# Shaping a nanobody against a Vallitalea head decoration protein

The starting design is a nanobody that lies across a head decoration protein from Vallitalea, touching it with all three CDR loops and part of its framework. Every structure here is computed, and every gain or loss in binding is a prediction model's judgment of the interface, never a measurement.

Target sequence: MINLHNTIGEFVPDKLIADTQIPIRLEGIVLEKGQSVLKRGTLLGRKESDGLYKIVNKASSDGSQKPICVLTDDVDTGDDSAVKDVRTTAYLSGVFNQNALIIEGNGEPVDFKEELRDRSIYLENTK

Starting nanobody: QVQLVESGGGLVQPGGRLRLSCAASGFISSIDLMQWYRQSPGTERELVAAISRYGDFIDYGDSVKGRFTISRDNAKTTVYLEMNSLKPEDTATYYCSALTRRGKYWGRGTQVTVSS

The predicted pose of the binder on its target:
Amino acid sequence: MINLHNTIGEFVPDKLIADTQIPIRLEGIVLEKGQSVLKRGTLLGRKESDGLYKIVNKASSDGSQKPICVLTDDVDTGDDSAVKDVRTTAYLSGVFNQNALIIEGNGEPVDFKEELRDRSIYLENTK
Amino acid sequence: QVQLVESGGGLVQPGGRLRLSCAASGFISSIDLMQWYRQSPGTERELVAAISRYGDFIDYGDSVKGRFTISRDNAKTTVYLEMNSLKPEDTATYYCSALTRRGKYWGRGTQVTVSS
């Protein structure tokens, strides 16, 4: 029998998690304001000066250019007028579909494959 | 498939308390993280609280920390949100969500109104 709740409930499919054989670990983090909407699957690095998290960009030099976790949910961090940093959650480990990961600027998430592997974050190419 | 049903919302005076429940059914062994979100008209959904599958990770939004407590039952089928010292700005539709390997499931929400 079709479950009416399931047919009218909201389900947002994605292919971010490729495999569950490696334990997924989670962390609470604070995203720096003013990064607009960051999507689930965004690679995040931590600024050395204040510990705030930003979308990874290879061109950055504040420490956030090095990915350390994967954003669990879409988060609106606001525009240039934003006044409040945003608490959220992130994956510290797991097996992820490289095609579902997001960085800013030049390059591709797969460019960080070895660095992420050292942190128990593994990438697969599952189309 | 996972289904989520929220309950426990209602109208309460400032300083009051409510307990929300989110009952999960279906393929619940696939759930890695259960979350409560809230949304007021004209605003974006914001994270209120999160609890991992085994309860070893718990986190709260800054505006509710110290006032709200997330927990889950031993069978891991129901997640609770104890809301104390409620304020008018806590008025919102509260949604339960479950993050799984296949994506994110949302409940239909339950209304909480804090008004004198």
């Amino acid at each position: 029998m079709i479950n009416l709740h399931n047919t009218i409930g909201e389900f947002v499919p994605d292919k971010l998690i490729a495999d569950t054989q490696i334990p997924i670990r989670l962390e609470g983090i604070v995203l720096e304001k003013g990064q607009s909407v960051l999507k689930r699957g965004t690679l995040l690095g931590r600024k050395e000066s204040d510990g705030l998290y930003k979308i990874v960009n290879k061109a950055s030099s504040d420490g956030s250019q090095k990915p350390i976790c994967v954003l669990t949910d879409d988060v609106d961090t606001g525009d240039d007028s934003a006044v409040k940093d945003v608490r959220t959650t992130a994956y510290l480990s797991g097996v992820f579909n490289q095609n579902a990961l997001i960085i800013e600027g030049n390059g591709e998430p797969v460019d960080f494959k070895e660095e992420l592997r050292d942190r128990s974050i593994y990438l697969e190419n599952t189309k | 498939q996972v289904q989520l049903v929220e309950s426990g919302g209602g109208l309460v005076q400032p300083g009051g308390r409510l307990r929300l429940s989110c009952a999960a059914s279906g393929f619940i062994s696939s759930i890695d993280l259960m979350q409560w979100y809230r949304q007021s008209p004209g605003t974006e959904r914001e994270l209120v609280a999160a609890i991992s599958r085994y309860g070893d990770f718990i986190d709260y939004g800054d505006s509710v920390k110290g006032r709200f407590t997330i927990s889950r039952d031993n069978a891991k089928t129901t997640v609770y949100l104890e809301m104390n010292s409620l304020k008018p700005e806590d008025t919102a539709t509260y949604y339960c969500s479950a993050l799984t390997r296949r994506g994110k499931y949302w409940g239909r929400g339950t209304q909480v109104t804090v008004s004198s």

Numbering runs sequentially along each chain rather than following an antibody scheme. CDR3 and the adjoining Trp106 make backbone hydrogen bonds with the target's Glu10, Val12 and Asp14. The binder's Phe57 covers target residues 26–28 and Thr89, while its Asp59 and Asp62 form salt bridges with the target's Arg87. Its Gln35, Tyr37 and Lys104 converge on the target's Asp73.

Each design is built on, and compared with, the best so far: the incumbent.

## The surface around the target's Leu26

Is L33M + F57Q + L99F affinity-enhancing, affinity-reducing or neutral? Affinity-reducing, by prediction. The binder's Leu33 and Phe57 originally rest against the target's Leu26, and its Leu99 against Thr72. The new design cannot be placed with confidence, so its contacts are unknown. Trading an aromatic ring for polar glutamine plausibly weakens the packing, but any of the mutations could contribute.

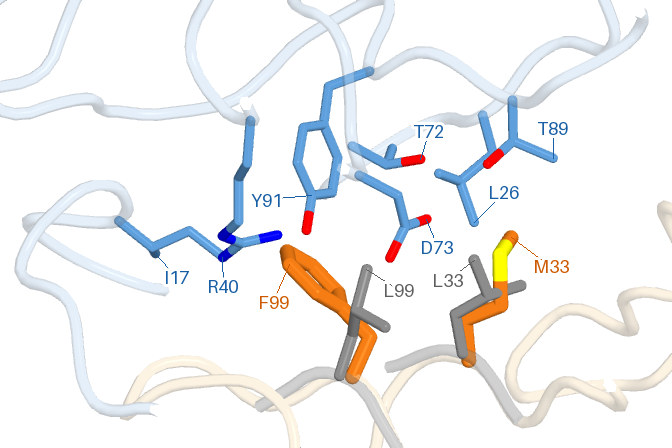
L99F and L33M, overlaid on the earlier pose near the target's Leu26 and Thr72, with old side chains gray, new ones orange and target residues blue. In every panel, a dashed line is a polar contact in that particular model; the text follows the consensus of the predictions, so the two can differ.

D32I + Y54D + L99D: keep or toss? Toss; predicted binding worsens. In the incumbent, Asp32 grazes the target's Ile17, Ile24 and Leu26, Tyr54 has no lasting contact, and Leu99 meets the target's Thr72. Again no reliable pose emerges, and the contacts cannot say which mutation is responsible.

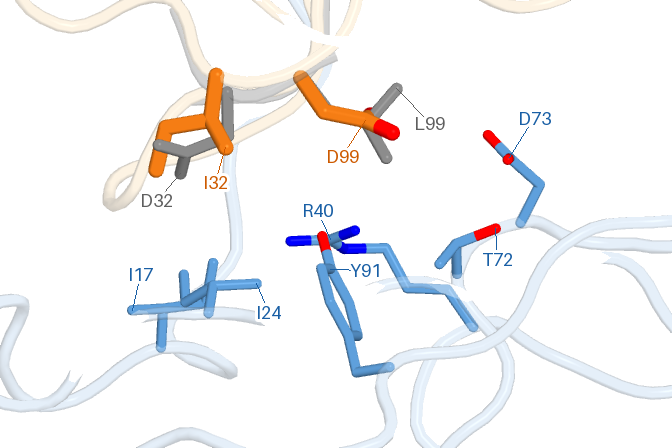
L99D and D32I, overlaid on the earlier pose near the target's Ile17, Ile24, Arg40 and Thr72.

Does I28T + D32I + R102E improve binding? Yes, the model predicts so, and this design becomes the incumbent. Ile32 settles against the target's Ile24, a greasy neighbor that should suit it better than aspartate. Glu102 keeps arginine's backbone hydrogen bond to the target's Asp14, and position 28 stays clear of the interface. The binder's Leu99 loosens its contact with the target's Thr72. The new packing is a likely contributor, though it is not tested alone.

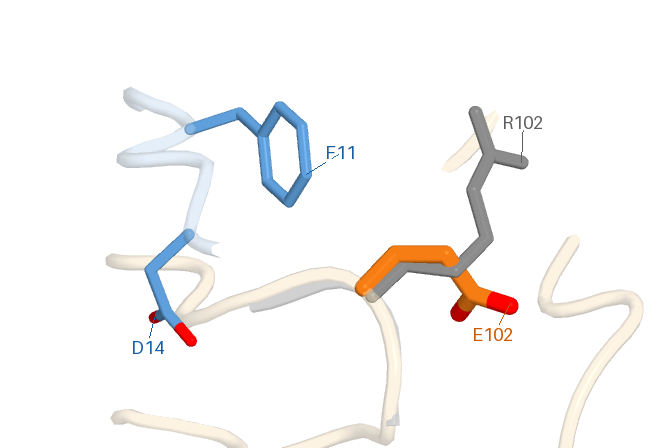
R102E beside the target's Phe11 and Asp14.

## The contacts at Arg87, Ile24 and Phe11

Which way does S52T + D59E + G103E move affinity? Sharply down, in the prediction. The incumbent's Asp59 pairs with the target's Arg87, Ser52 brushes Leu26, and Gly103 skims target residues 11–14. With no trustworthy pose, the cause is a guess: glutamate may be too long for the salt bridge, or too bulky where glycine lay close to the target.

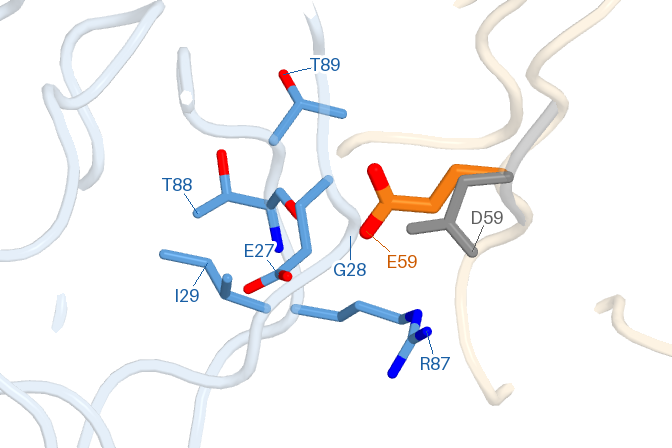
D59E, overlaid on the earlier pose near the target's Arg87, Thr88 and Thr89.

Is I32E + T100L + Y105H one to keep? No, toss it; modelled binding is far worse. Beforehand, the binder's Ile32 leans on the target's Ile24 and its Tyr105 on Phe11, while Thr100 only grazes Ile17 and Arg40. The new placement is uncertain, but a charge and a smaller, more polar ring both seem poor partners for hydrophobic side chains.

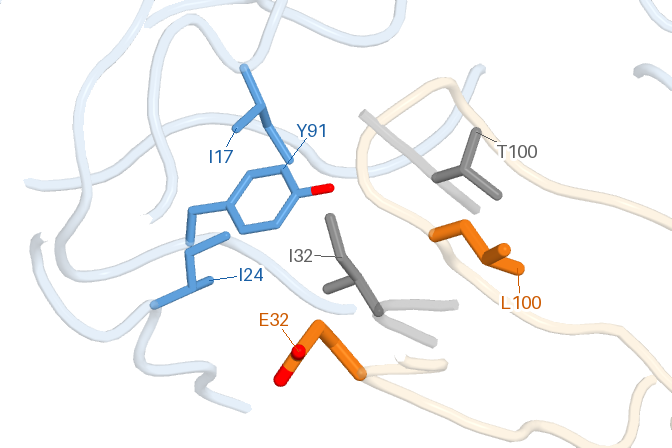
I32E and T100L near the target's Ile17, Ile24 and Tyr91.

Does D59Y + K104A + Y105K help? No, it is predicted to make binding much worse. It removes the binder charges that pair with the target's Arg87 and Asp73, along with the ring that lies against Phe11. The model finds no convincing pose, and these losses cannot be weighed separately.

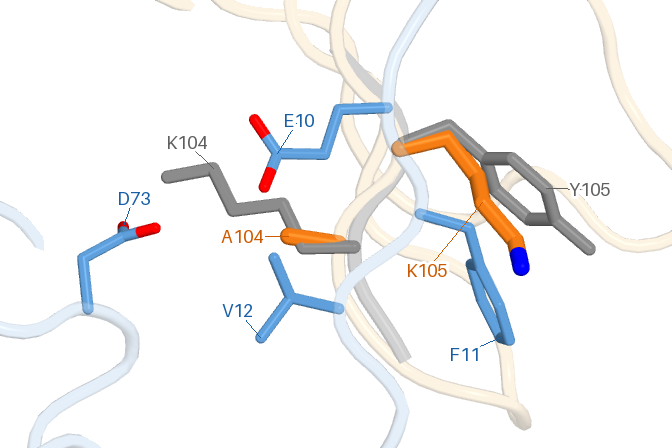
K104A and Y105K, overlaid on the earlier pose near the target's Phe11, Val12 and Asp73.

## CDR3 and the target's Arg40

Does R53S + L99D + R101L raise affinity, lower it or leave it alone? It raises predicted affinity by a wide margin and becomes the incumbent. Where Leu99 made only glancing contact, Asp99 forms a salt bridge with the target's Arg40 and a hydrogen bond to Tyr91. Leu101 gives up arginine's hydrogen bond to the backbone of the target's Ala18 but nestles along Ile17, Ala18, Asp19 and Thr20. Position 53 has no stable contact either way.

Elsewhere, the binder's Leu33 gains contact with the target's Thr72, Gln35 a hydrogen bond to Thr89, and Glu102 contact with Phe11. Charge pairing and better packing probably both help. L99D also appeared in a losing design, so its companions evidently matter.

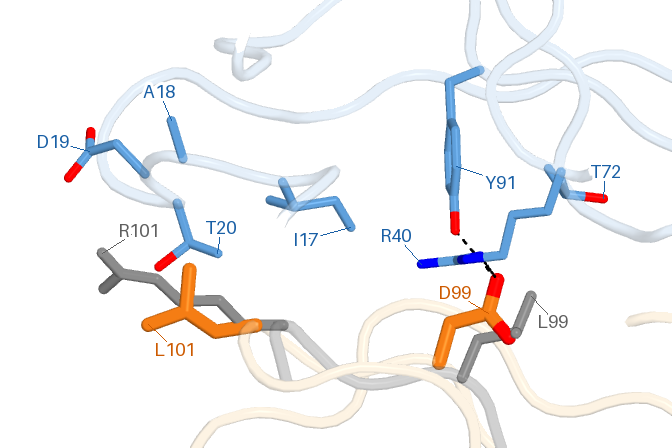
R101L and L99D with the target's residues 17–20, Arg40 and Tyr91.

Keep or toss I58T + E102D + K104Q? Either; computed binding is about the same, so the incumbent stays. Asp102 reproduces glutamate's contacts with the target's Phe11 and Asp14, and position 58 remains out of contact. Lys104 sat near the like-charged target Arg40. Gln104 instead rests against it, hydrogen-bonds to the target's Asp73 and Thr72 backbone, and retains the backbone bond to Val12. The apparently tidier chemistry brings no net gain.

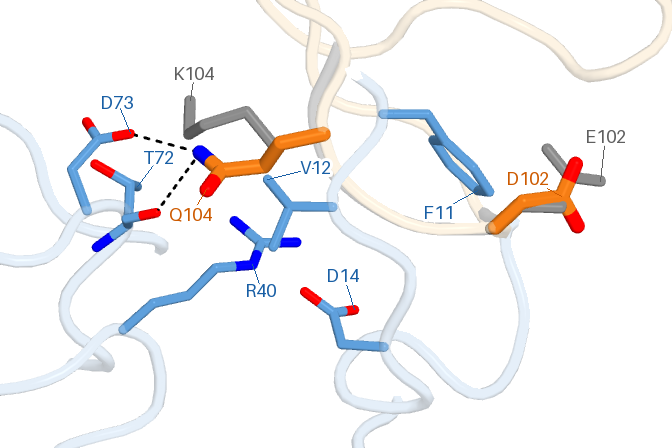
K104Q and E102D among the target's Phe11, Asp14, Arg40, Thr72 and Asp73.

Does D99L + E102Y + G103R strengthen binding? No, predicted binding falls steeply. Leu99 forfeits the links to the target's Arg40 and Tyr91. Tyr102 moves from the target's Phe11 to Pro13, and Arg103 takes over the Phe11 contact. The pose shifts, costing the binder's Ile32 and Leu33 their packing with the target's Ile24, Leu26 and Thr72. New contacts, including a salt bridge from the binder's Glu46 to the target's Lys84, apparently do not compensate.

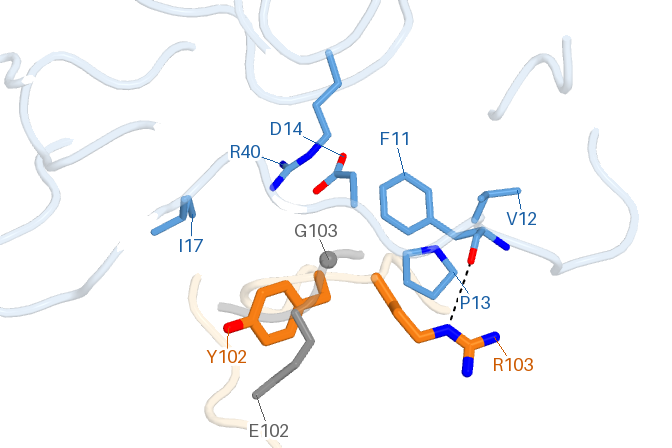
E102Y and G103R near the target's Phe11, Pro13 and Asp14.

## Where CDR1 and CDR3 meet the target

How does I32D + L101Y + E102S affect affinity? The model expects a large reduction. Ile32 reached the target's Ile17, Thr20 and Ile24, whereas Asp32 holds only Ile24. Tyr101 loses the target's Thr20, Ser102 loses Phe11, and the binder's Phe57 slips off Gly28. Thinner packing is the likely explanation.

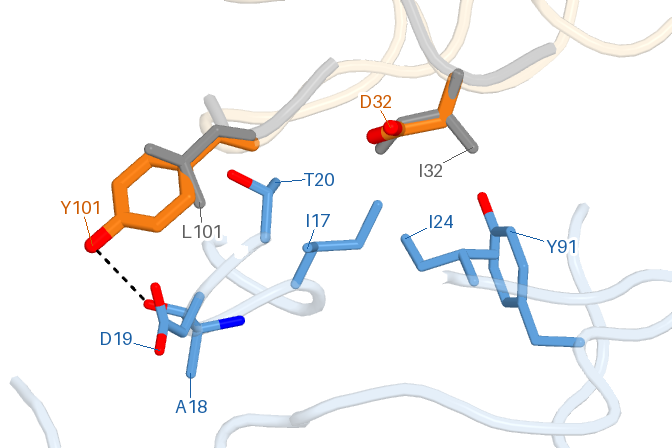
L101Y and I32D beside the target's residues 17–20 and Ile24.

L33F + D59N + E102N: worth keeping? Toss; binding is predicted to worsen greatly. Phe33 adds the target's Tyr91 to its neighbors, and Asn102 preserves glutamate's contacts. But Asn59 swaps the salt bridge with the target's Arg87 for a hydrogen bond to the Thr88 backbone, and the binder's Gln35 loses its bond to Thr89. Lost charge pairing or crowding by the ring could be responsible.

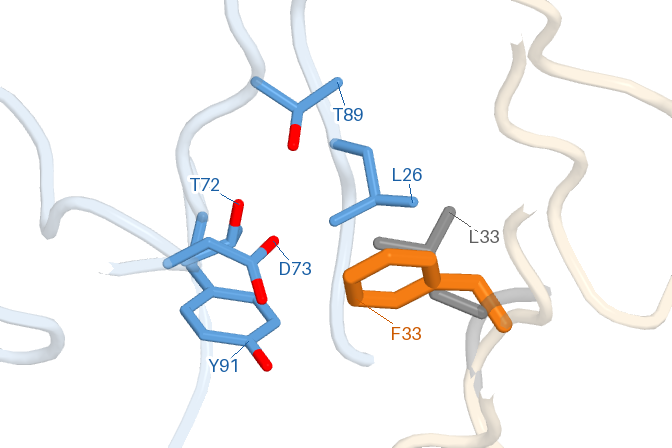
L33F among the target's Leu26, Thr72, Thr89 and Tyr91.

Does Q35K + G103R + Y105Q improve binding? No, it comes out far worse in the model. Lys35 keeps the hydrogen bond to the target's Thr89, adds one to Thr72 and pairs with Asp73. Arg103 and Gln105 both touch the target's Phe11, but the binder's Glu102 loses that contact and Lys104 moves from the target's Asp73 to lie against Arg40. Added positive charge near that arginine, or the missing tyrosine ring, may outweigh the new bonds.

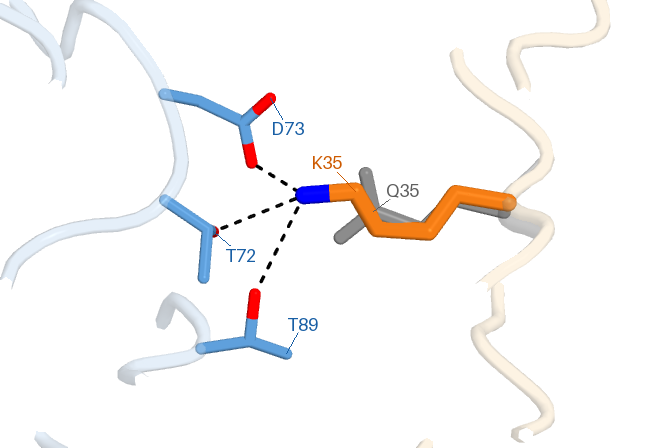
Q35K with the target's Thr72, Asp73 and Thr89.

Is D99P + L101G + E102D enhancing, reducing or neutral? Strongly reducing for predicted affinity. Pro99 cannot make aspartate's bonds to the target's Arg40 and Tyr91, and Gly101 has no side chain to cover residues 17–20. The binder's Leu33 also loses the target's Thr72. Asp102 keeps its contacts and was tolerated earlier, so the other mutations are likelier causes.

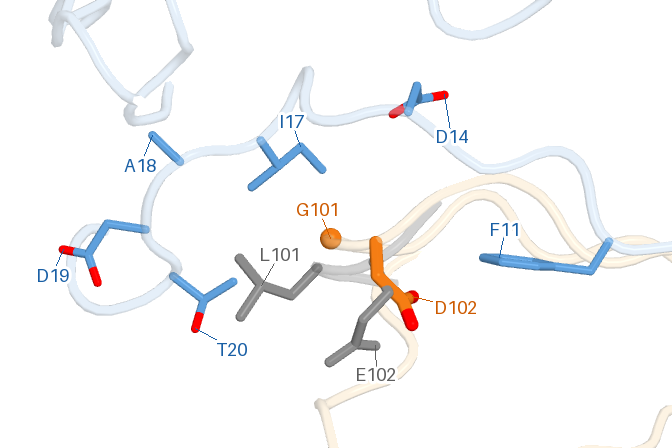
L101G and E102D near the target's Phe11, Asp14 and residues 17–20.

Should I32M + S52A + L101F be kept or tossed? Tossed; computed binding drops a long way. Met32 loses the target's Thr20, Phe101 loses Asp19 and Thr20, and Ala52 brushes Leu26 as serine did. All the new side chains are hydrophobic, which suggests that shape matters as well as greasiness.

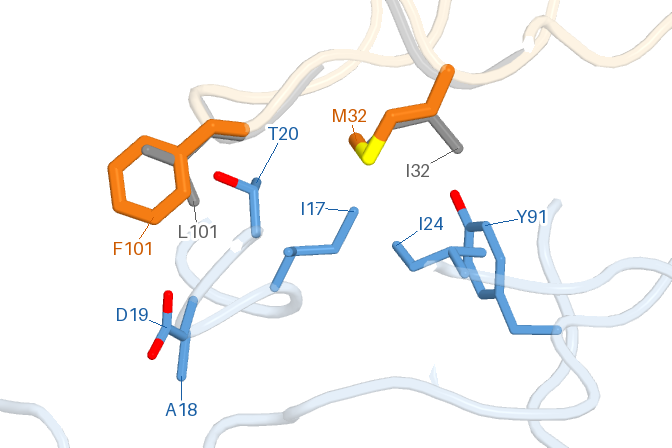
L101F and I32M beside the target's residues 17–20 and Ile24.

Does I32N + L33F + E102I bind better? No, the prediction is much worse. Asn32 only skims the target's Ile17, Thr20 and Ile24, where isoleucine sat snugly. Phe33 again reaches the target's Tyr91, and Ile102 keeps the Phe11 and Asp14 contacts. The weakened packing at 32 is the most visible loss, though not necessarily the only cost.

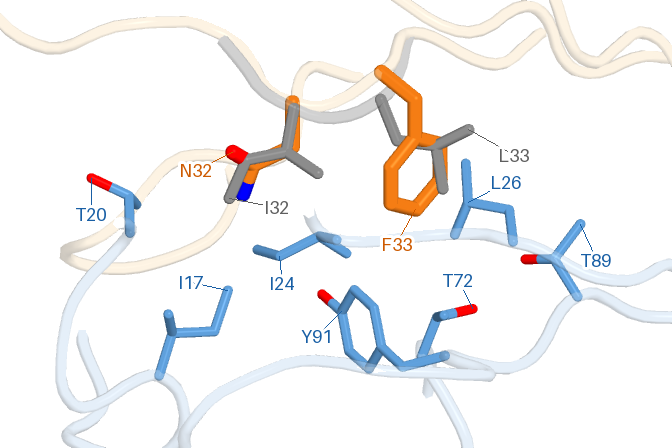
L33F and I32N near the target's Ile17, Thr20, Ile24, Leu26 and Tyr91.

## What this target wants

The best design overall carries I28T + D32I + R53S + L99D + R101L + R102E. It has a confidently modelled interface and is predicted to bind far better than the start.

Final nanobody: QVQLVESGGGLVQPGGRLRLSCAASGFTSSIILMQWYRQSPGTERELVAAISSYGDFIDYGDSVKGRFTISRDNAKTTVYLEMNSLKPEDTATYYCSADTLEGKYWGRGTQVTVSS

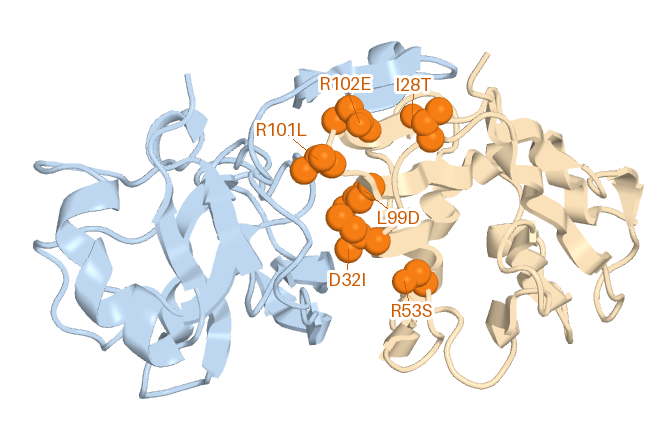
The final complex, with the target pale blue, the binder pale orange and side chains that differ from the start as orange spheres.

Because mutations always came in groups, preferences at single positions are inferences. The predictions favor branched hydrophobic side chains, Ile32 and Leu101, against the target's residues 17–20 and Ile24, with Leu33 and Phe57 covering its Leu26. They favor aspartate at binder positions 99 and 59, facing the target's Arg40 and Arg87.

Along the target's residues 10–14, they favor preserving the backbone hydrogen bonds, with glycine at binder position 103 and tyrosine at 105. Glutamate or aspartate serves at 102, and lysine or glutamine at 104. The binder's Gln35 and Tyr37 supply hydrogen bonds to the target's Thr89 and Asp73.

The predictions argue against polar residues at 32, aromatic rings at 33 or 101, glycine at 101, long charged side chains at 103, and giving up either aspartate's salt bridge.